# Antibody Fv mutations against a DUF4351 domain protein

The target is a DUF4351 domain-containing protein from Actinomycetes, and the sequence used may be a single domain of it.

Target sequence: MQAGTYEWKSDFALKHIAEGEARGEAKLLLTVLETRGFTIDDDLRERITTCQDHEQLHTWARRATTAESLDEVLS

Starting Fv: VH: QVQLQESGAELMKPGASVKLSCKTSGYTFTDYGIEWLKQRPGHGLEWVGEIRPGIGFIKYNEKFKGRATFTADTSSNMAYMQLSSLTTEDSAIYYCARGDGKQPGSIAYWGQGTSVTVSS VL: DIVMTQSPSSLSVSAGEKVTLSCKSSQSLLLKLTGKNLLAWYQQKPGQAPKLLIYGASTRASGVPDRFTGSGSGTDFTLTISSVQAEDLAVYYCQNYYSLRYTFGAGTKLELK

In silico complex, binder last:
């Protein structure tokens, strides 16, 4: 494998892992929100599931355990 | 078609308990919550609480906590509300209702209501 | 709990008139991420269950005539009926679904002269 191909392969794999991790975090967040009694519409569900910001997802997850509104979670 | 059919009118005495039923059809029962609401003449609508049968979630309005009990039977698609220690203040129409999954929290589907009358 | 305040408590108008019903919340109902106001309007005719008219403050539910228009944002909301018809005689309620504890206004009763 040439160096450029090698870098492409490694970069591609890391990107897929990060996307999978964010997707798993978003799925867990949706579960927590629903368990707390929130109802998530399709637009909001899509915004959460396509979020690639791990720090944002973690912030939302922490808030979801105690918030009394979706805006408190997602602000 | 989504339908919620409620039990018939109840005539009750103070101190008794009543159990109201809500038979659902036209959707997957475990995919949605059931809202319970109270309407007294001159007092508008009051949210009693919600049960989500699919995940075992129950939330009561604090005003009714300890007196209202929600249950559900997923084999028959039935939701129930029991209200104990009845007083004349509990005389009302009680609704079971379901939200629209696309407009969560808004209440698109309503039962016809069950009249409960509490008198000596 | 979020307090929902409706005004007026009752209103008497002639057929064909425009009416505006007010609903104010004790705190903002805006979900900032989506830009949606989590407020609904209901119509309740005598002897009937409530019927959803408006959700998201401004979106008409299916089958609701164009004469019903919801507007407002944050804490101040209105329901406008552009040309009142006889079948619009009802009590109108607003509802918060922003918090986990749903609350309703006391209602506005609409009567025709």
């Amino acid at each position: 494998m040439q160096a450029g191909t090698y870098e492409w392969k490694s970069d591609f794999a890391l990107k897929h892992i990060a996307e999978g991790e964010a997707r798993g975090e978003a799925k867990l967040l949706l579960t927590v929100l629903e368990t707390r009694g929130f109802t998530i519409d399709d637009d909001l569900r899509e915004r959460i599931t396509t979020c690639q910001d791990h720090e944002q997802l973690h912030t939302w997850a922490r808030r979801a355990t105690t918030a009394e509104s979706l805006d408190e979670v997602l602000s | 078609q989504v339908q919620l059919q409620e039990s018939g009118a109840e005539l009750m005495k103070p101190g008794a308990s009543v159990k109201l039923s809500c038979k659902t059809s036209g959707y997957t029962f475990t995919d949605y919550g059931i809202e319970w609401l109270k309407q007294r003449p001159g007092h508008g609508l009051e949210w009693v609480g919600e049960i989500r049968p699919g995940i075992g979630f129950i939330k009561y309005n604090e005003k009714f906590k300890g007196r209202a009990t929600f249950t559900a039977d997923t084999s028959s698609n039935m939701a129930y509300m029991q209200l104990s220690s009845l007083t004349t203040e509990d005389s009302a129409i009680y609704y079971c209702a379901r939200g629209d999954g696309k407009q969560p929290g808004s209440i698109a589907y309503w039962g016809q209501g069950t009249s409960v009358t509490v008198s000596s | 709990d979020i307090v929902m305040t409706q005004s007026p408590s009752s209103l008497s108008v002639s057929a064909g008139e425009k009416v505006t019903l007010s609903c104010k919340s004790s705190q903002s109902l805006l979900l900032k991420l989506t830009g949606k106001n989590l407020l609904a309007w209901y119509q309740q005719k005598p002897g009937q269950a409530p019927k959803l008219l408006i959700y998201g403050a401004s979106t008409r539910a299916s089958g609701v005539p164009d004469r019903f228009t919801g507007s407002g944002s944050g804490t101040d909301f209105t329901l406008t009926i552009s040309s009142v018809q006889a079948e619009d005689l009802a009590v109108y309620y607003c509802q918060n679904y922003y918090s986990l504890r749903y609350t309703f206004g006391a209602g506005t009763k609409l009567e025709l002269k």

The site runs from helical Glu34 to Arg36, through the loop from Gly37 to Asp41, to helical Asp43, Leu44 and Arg47. It also includes Trp60 and the stretch from Ala67 to Ser75.

Antibody residues are marked HC (heavy chain) or LC (light chain), and unmarked residues belong to the target. Numbering is sequential along each chain, with no antibody scheme applied. All structures and binding changes here come from computation, and none has been measured in the lab.

## 1. LC arginine 101 to tyrosine

Once LC arginine 101 is changed to tyrosine, the predicted interaction stays about as it is in the starting design, which is retained. In CDR-L3, LC Arg101 forms a salt bridge with Glu68 that a neutral tyrosine cannot make. The tie suggests this charge pair is not decisive, although the mutant's placement is too uncertain to show what tyrosine does instead.

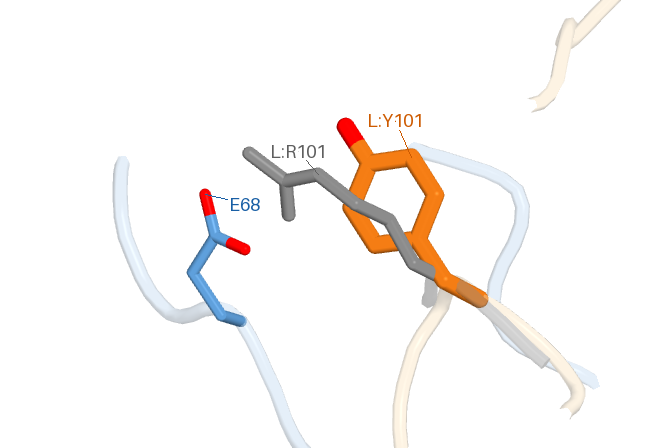
LC arginine 101 to tyrosine beside Glu68, with the old side chain gray, the new one orange and target residues blue, as in all the close-ups. Only one of the repeated predictions is pictured each time, with dashes for its possible hydrogen bonds; a bond that most other predictions lack is treated as absent in the text.

## 2. LC serine 99 to glutamate

Here LC serine 99 becomes glutamate, and predicted binding is diminished. LC Ser99, also in CDR-L3, only grazes Glu68 and Ser69. The mutant has no reliable modelled position, but a longer, negative side chain could plausibly be repelled by Glu68.

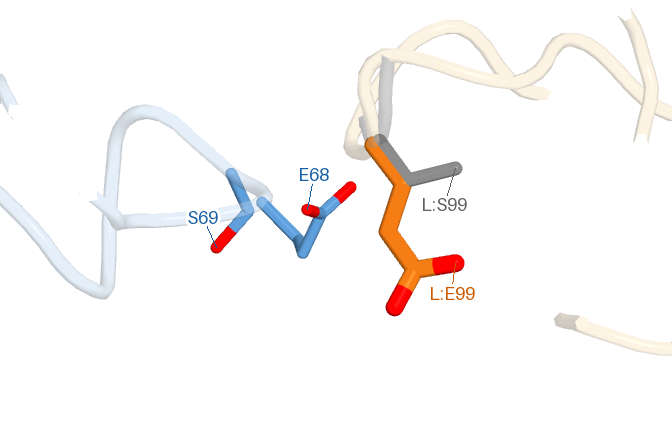
LC serine 99 to glutamate, shown with Glu68 and Ser69.

## 3. HC arginine 52 to histidine, LC serine 99 to asparagine

The mutant with HC arginine 52 to histidine and LC serine 99 to asparagine is predicted to bind worse than the best design so far. From CDR-H2, HC Arg52 lies against Gly37 and hydrogen bonds to Thr39 and the backbone of Glu34, Gly37 and Phe38. Histidine is probably too short to span that network. The new complex is unreliable, however, and LC Asn99 may share the blame.

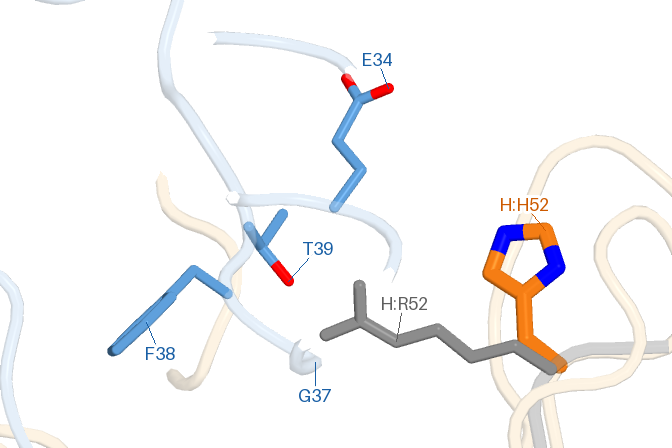
HC arginine 52 to histidine, overlaid on the earlier design's pose, with Glu34, Gly37, Phe38 and Thr39.

## 4. HC isoleucine 55 to valine

Once HC isoleucine 55 is shortened to valine, the predicted interaction is undermined. HC Ile55 in CDR-H2 rests against Glu34. Valine is one carbon smaller and may reach it less well, though the mutant's contacts are too uncertain to confirm this.

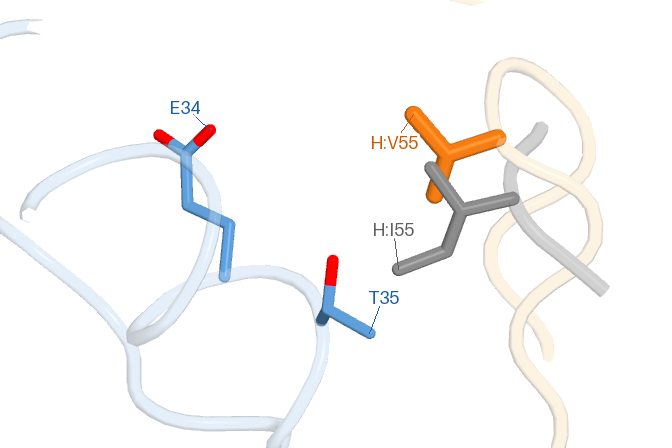
HC isoleucine 55 to valine, near Glu34 and Thr35.

## 5. LC leucine 30 to tyrosine, LC leucine 100 to phenylalanine

Here LC leucine 30 becomes tyrosine and LC leucine 100 becomes phenylalanine, and computed binding falls. LC Leu30 in CDR-L1 just brushes Asp71. LC Leu100 in CDR-L3 nestles against Gly37, Phe38 and Glu68, and its backbone hydrogen bonds to that of Glu68. A rigid ring might disturb that close fit, but no dependable arrangement emerges and the two mutations cannot be separated.

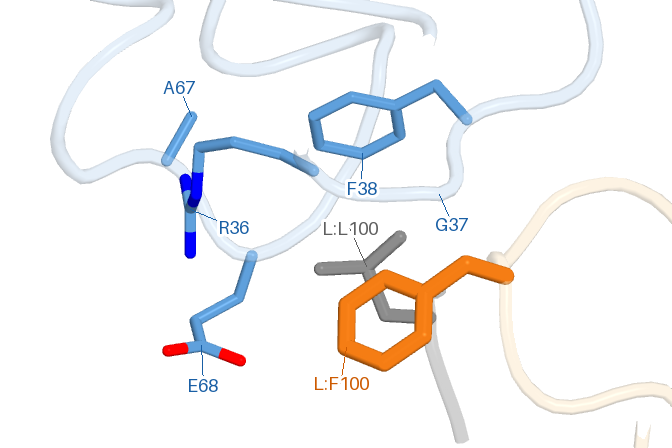
LC leucine 100 to phenylalanine, among Arg36, Gly37, Phe38, Ala67 and Glu68.

## 6. HC arginine 52 to tyrosine, LC leucine 100 to methionine

Against the target, the mutant with HC arginine 52 to tyrosine and LC leucine 100 to methionine is predicted to do worse than the best design so far. Both original residues contact Gly37 and Phe38. Tyrosine cannot match arginine's array of hydrogen bond donors, and methionine gives up leucine's branched shape. Either could loosen the hold on this loop, but how the mutant sits is unresolved.

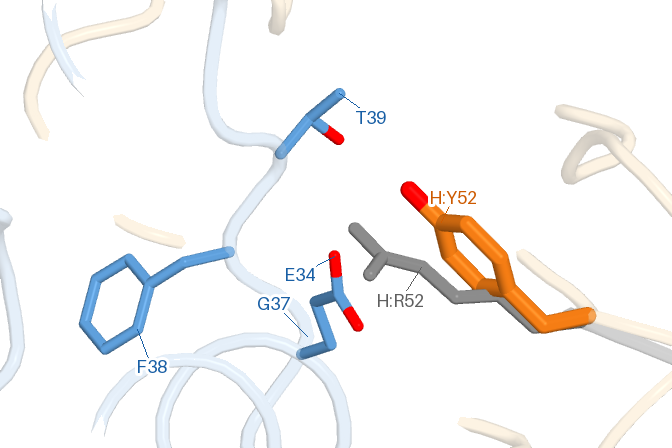
HC arginine 52 to tyrosine, superimposed on the earlier design's pose, with Glu34, Gly37, Phe38 and Thr39.

## 7. HC glutamate 50 to lysine, LC leucine 30 to phenylalanine

Once HC glutamate 50 is changed to lysine and LC leucine 30 to phenylalanine, the modelled interaction weakens. HC Glu50 in CDR-H2 makes only glancing contact with Gly37, as LC Leu30 does with Asp71. The mutant cannot be placed with certainty, and these faint contacts do not explain the loss. The starting Fv remains the best design so far.

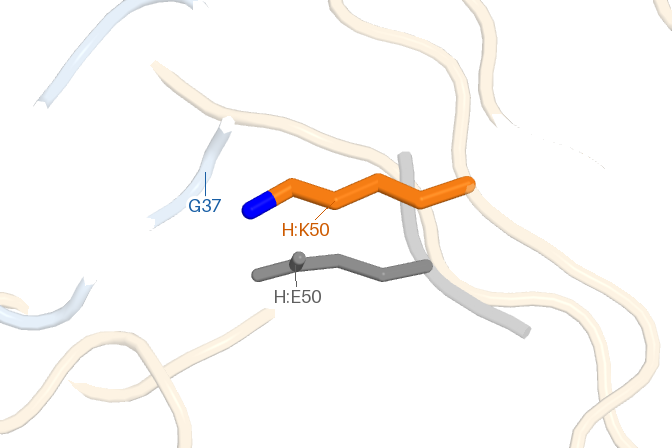
HC glutamate 50 to lysine, next to Gly37.

## 8. LC tyrosine 98 to asparagine, LC serine 99 to threonine

Here LC tyrosine 98 becomes asparagine and LC serine 99 becomes threonine. Predicted binding is greatly enhanced, and both mutations are carried forward. LC Tyr98 leans on Ser69 and Asp71, whereas the smaller LC Asn98 skims the stretch from Glu68 to Asp71. LC Thr99 keeps serine's hydroxyl, adds a methyl group and makes firmer contact with Glu68 and Ser69. Removing the ring may let CDR-L3 settle more comfortably here, but neither mutation can be credited alone.

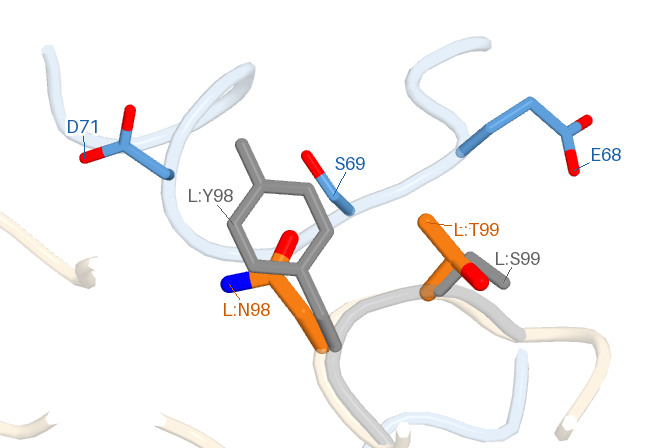
LC tyrosine 98 to asparagine and LC serine 99 to threonine, with Glu68, Ser69 and Asp71.

## 9. LC leucine 31 to valine, LC threonine 99 to histidine

The mutant with LC leucine 31 to valine and LC threonine 99 to histidine has weaker predicted binding than the best design so far. LC Leu31 in CDR-L1 presses against Leu70 and Asp71, while the shorter valine only just reaches them and Leu74. LC His99 keeps contact with Glu68 but loses Ser69. Elsewhere LC Lys36 closes up to Asp43 and LC Tyr102 gains a hydrogen bond to Thr39, apparently without making up the difference.

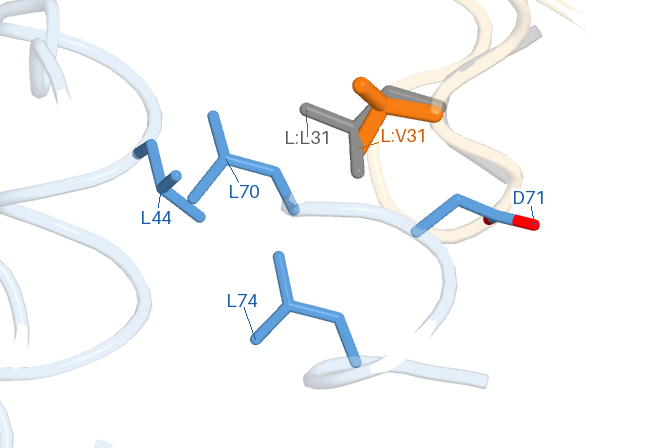
LC leucine 31 to valine, facing Leu44, Leu70, Asp71 and Leu74.

## 10. HC phenylalanine 57 to leucine, LC threonine 34 to leucine

Once HC phenylalanine 57 and LC threonine 34 are both changed to leucine, the predicted interaction is strengthened, making this the best design so far. In CDR-H2, HC Phe57 covers Thr35, Arg36 and Gly37, and leucine retains only Thr35. In CDR-L1, LC Thr34 at this stage contacts just Leu44, whereas leucine extends across Asp43, Leu44 and Arg47.

Alongside these changes, LC Lys32 settles against Asp71, LC Lys36 against Asp43, and LC Arg101 regains its salt bridge with Glu68. Fuller nonpolar coverage around Leu44 is a plausible source of the gain, though neither mutation is tested alone.

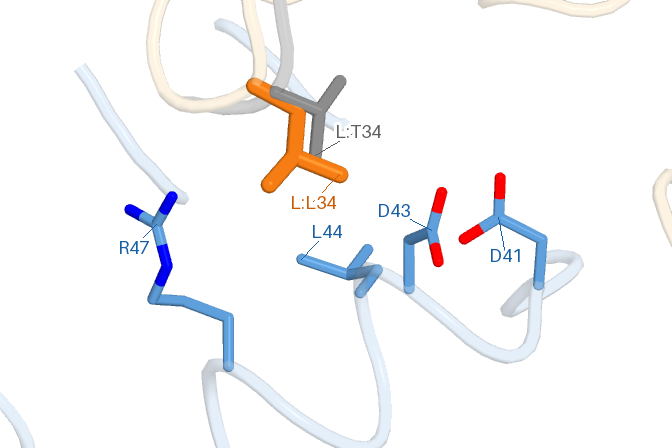
LC threonine 34 to leucine, with Asp41, Asp43, Leu44 and Arg47.

## 11. LC leucine 31 to methionine, LC threonine 99 to isoleucine

Here LC leucine 31 becomes methionine and LC threonine 99 becomes isoleucine, and predicted binding drops. LC Leu31 now meets Leu70, Asp71 and Leu74, but methionine holds only Leu70. LC Ile99, which has no hydroxyl, trades threonine's contact with Ser69 for one with Glu68. The backbone hydrogen bond between LC Asn98 and Leu70 also disappears. Both new residues are hydrophobic, so shape and polar character seem to matter here as well.

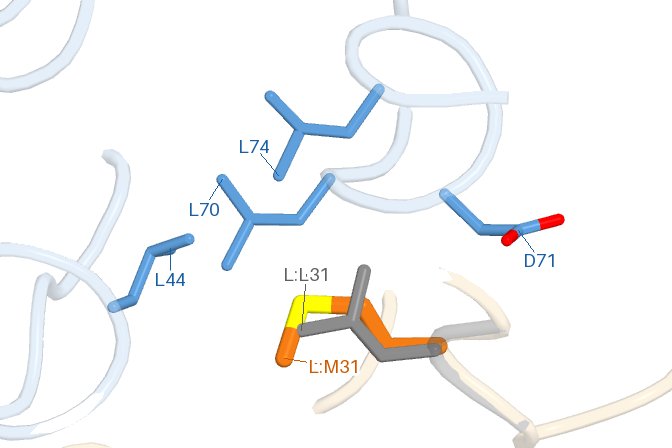
LC leucine 31 to methionine, shown with Leu44, Leu70, Asp71 and Leu74.

## 12. HC arginine 52 to phenylalanine, HC lysine 59 to alanine

The mutant with HC arginine 52 to phenylalanine and HC lysine 59 to alanine is predicted to bind far worse than the best design so far. Both original CDR-H2 residues lie against Gly37 and hydrogen bond to its backbone, and HC Arg52 also bonds to the Phe38 backbone and Thr39. Neither new side chain can donate a hydrogen bond. That probably leaves the loop unanchored, though the model offers no trustworthy complex to inspect.

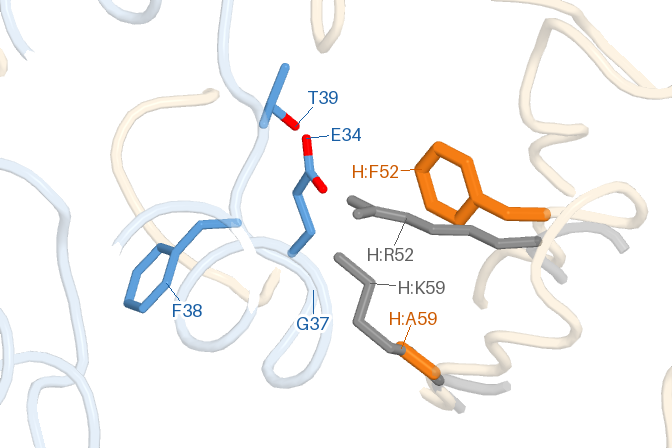
HC arginine 52 to phenylalanine and HC lysine 59 to alanine, with Glu34, Gly37, Phe38 and Thr39.

## 13. HC proline 104 to arginine

Once HC proline 104 is changed to arginine, the predicted interaction is essentially preserved, and proline stays. HC Pro104 in CDR-H3 sits against Thr39 and Asp41. Arginine keeps only the Thr39 contact, and neighbouring HC Gln103 loses its hydrogen bond to Asp41. No salt bridge forms, so a positive charge near an acidic residue does not guarantee a pairing.

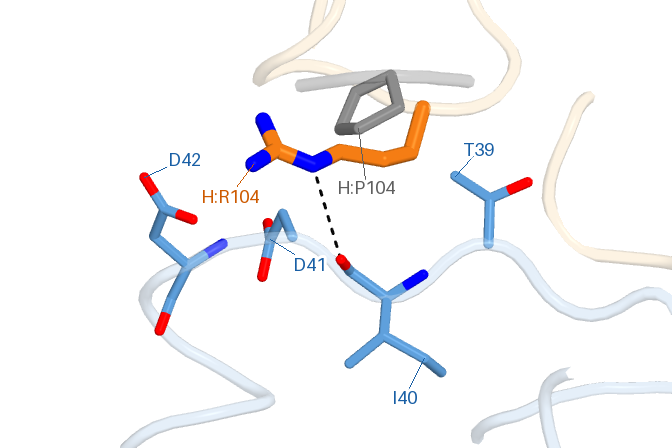
HC proline 104 to arginine, beside Thr39, Ile40, Asp41 and Asp42.

## 14. HC arginine 52 to glutamine, LC arginine 101 to asparagine

Here HC arginine 52 becomes glutamine and LC arginine 101 becomes asparagine, and predicted binding is sharply diminished. Neither new residue keeps a consistent contact with the target. The hydrogen bonds to Gly37, Phe38 and Thr39 go, as do the Glu68 salt bridge and the backbone bond from LC Asn98 to Leu70. Since LC Arg101 could be replaced at little cost in the starting design, losing HC Arg52 is the likelier cause.

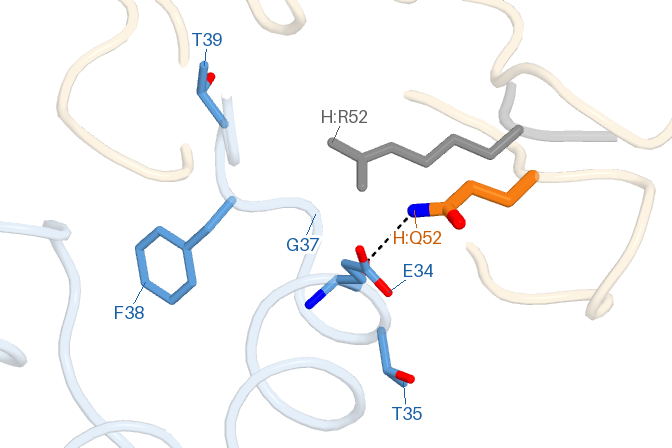
HC arginine 52 to glutamine, with Glu34, Thr35, Gly37, Phe38 and Thr39.

## 15. LC leucine 38 to tyrosine

Against the target, the LC leucine 38 to tyrosine mutant is predicted to be on par with the best design so far, and is not adopted. LC Leu38 in CDR-L1 scarcely reaches Leu70. Tyrosine lies against it and hydrogen bonds to Asp41, while LC Leu31 picks up Leu44. However, LC Lys32 and LC Lys36 lose their close fit with Asp71 and Asp43 respectively, and LC Asn98 loses its backbone bond to Leu70. Gains and losses appear to cancel.

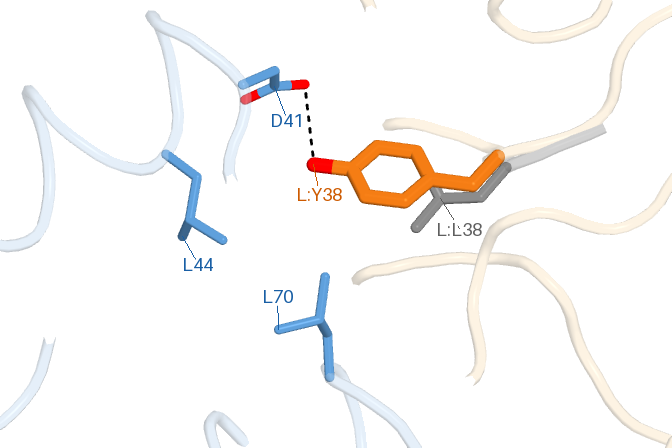
LC leucine 38 to tyrosine, near Asp41, Leu44 and Leu70.

## 16. HC glycine 105 to asparagine, LC leucine 31 to threonine

Once HC glycine 105 is changed to asparagine and LC leucine 31 to threonine, the predicted interaction is severely undermined. HC Gly105 only grazes Thr39, but adding a side chain could alter the shape of CDR-H3. Threonine is shorter and more polar than LC Leu31, and probably a poor partner for Leu70 and Leu74. The mutant's position is uncertain, so both explanations are tentative.

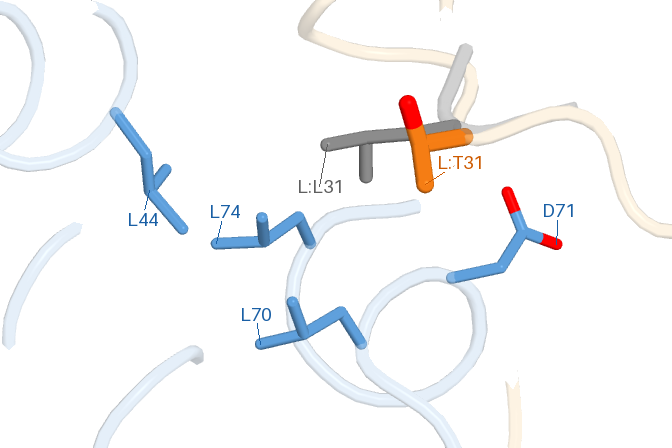
LC leucine 31 to threonine, with Leu44, Leu70, Asp71 and Leu74.

## 17. LC leucine 30 to phenylalanine, LC leucine 31 to valine

Here LC leucine 30 becomes phenylalanine and LC leucine 31 becomes valine, and computed binding falls steeply. LC Phe30 brushes Asp71 just as leucine does. LC Val31 keeps Asp71 but gives up the hydrophobic Leu70 and Leu74. Close contacts also go between LC Lys32 and Asp71, LC Leu34 and Arg47, and LC Thr99 and Ser69, suggesting that the light chain sits less snugly overall.

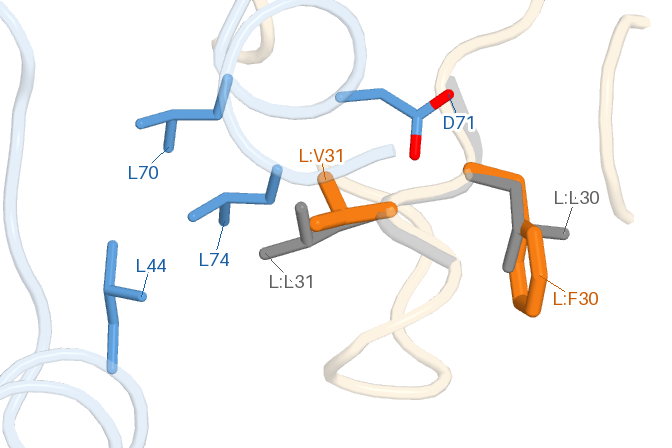
LC leucine 30 to phenylalanine and LC leucine 31 to valine, with Leu44, Leu70, Asp71 and Leu74.

## 18. HC lysine 59 to arginine

The HC lysine 59 to arginine mutant is predicted to bind better than the best design so far, and is kept. Arginine retains the positive charge and the contact with Gly37, but not lysine's hydrogen bond to that residue's backbone. LC Leu31 also loses Leu74, LC Thr99 loses Ser69, and LC Asn98 loses its backbone bond to Leu70. The contacts do not explain this improvement.

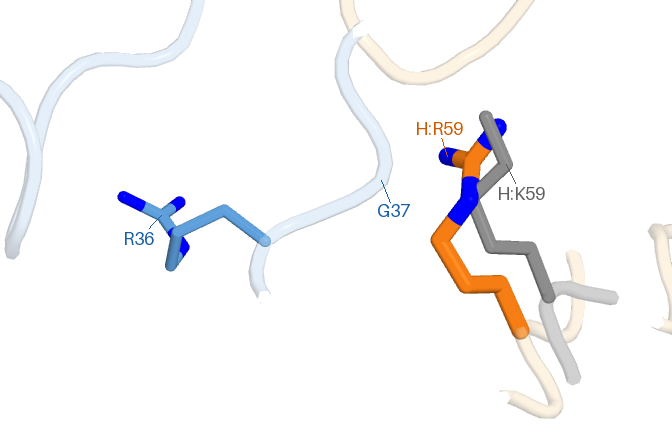
HC lysine 59 to arginine, beside Arg36 and Gly37.

## The best design

Mutant 18 is the best overall. It carries HC phenylalanine 57 to leucine, HC lysine 59 to arginine, LC threonine 34 to leucine, LC tyrosine 98 to asparagine and LC serine 99 to threonine. Its predicted binding is far better than the starting Fv's, and its interface is modelled with confidence.

Final Fv: VH: QVQLQESGAELMKPGASVKLSCKTSGYTFTDYGIEWLKQRPGHGLEWVGEIRPGIGLIRYNEKFKGRATFTADTSSNMAYMQLSSLTTEDSAIYYCARGDGKQPGSIAYWGQGTSVTVSS VL: DIVMTQSPSSLSVSAGEKVTLSCKSSQSLLLKLLGKNLLAWYQQKPGQAPKLLIYGASTRASGVPDRFTGSGSGTDFTLTISSVQAEDLAVYYCQNYNTLRYTFGAGTKLELK

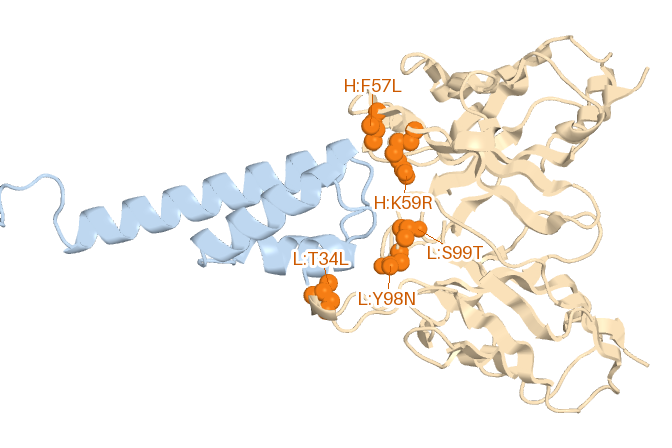
The whole final complex, with the target pale blue, the antibody pale orange and side chains that differ from the start as orange spheres.

## What the target wants from a binder

At the loop around Gly37, the predictions favor a long hydrogen bond donor: HC Arg52 reaches the Gly37 and Phe38 backbone, flanked by HC Arg59 and by HC Ile55 on Glu34. HC Gln103 and HC Pro104 cover Thr39 and Asp41, while LC Leu100 bridges this loop and Glu68.

Across the helices, they favor leucines in CDR-L1, with LC Leu31 on Leu70, LC Leu33 on Arg47, Trp60 and Leu74, and LC Leu34 around Leu44. Positive side chains meet the nearby acids, with LC Lys32 pairing with Asp71 and LC Lys36 with Asp41 and Asp43. Beside Glu68 and Ser69, the compact polar combination of LC Asn98 and LC Thr99 is preferred.

The predictions argue against glutamate at LC 99 and valine at HC 55. Every mutant that replaces HC Arg52, LC Leu31 or LC Leu100, or puts an aromatic ring at LC 30, also fares worse, although each carries a second mutation that may contribute.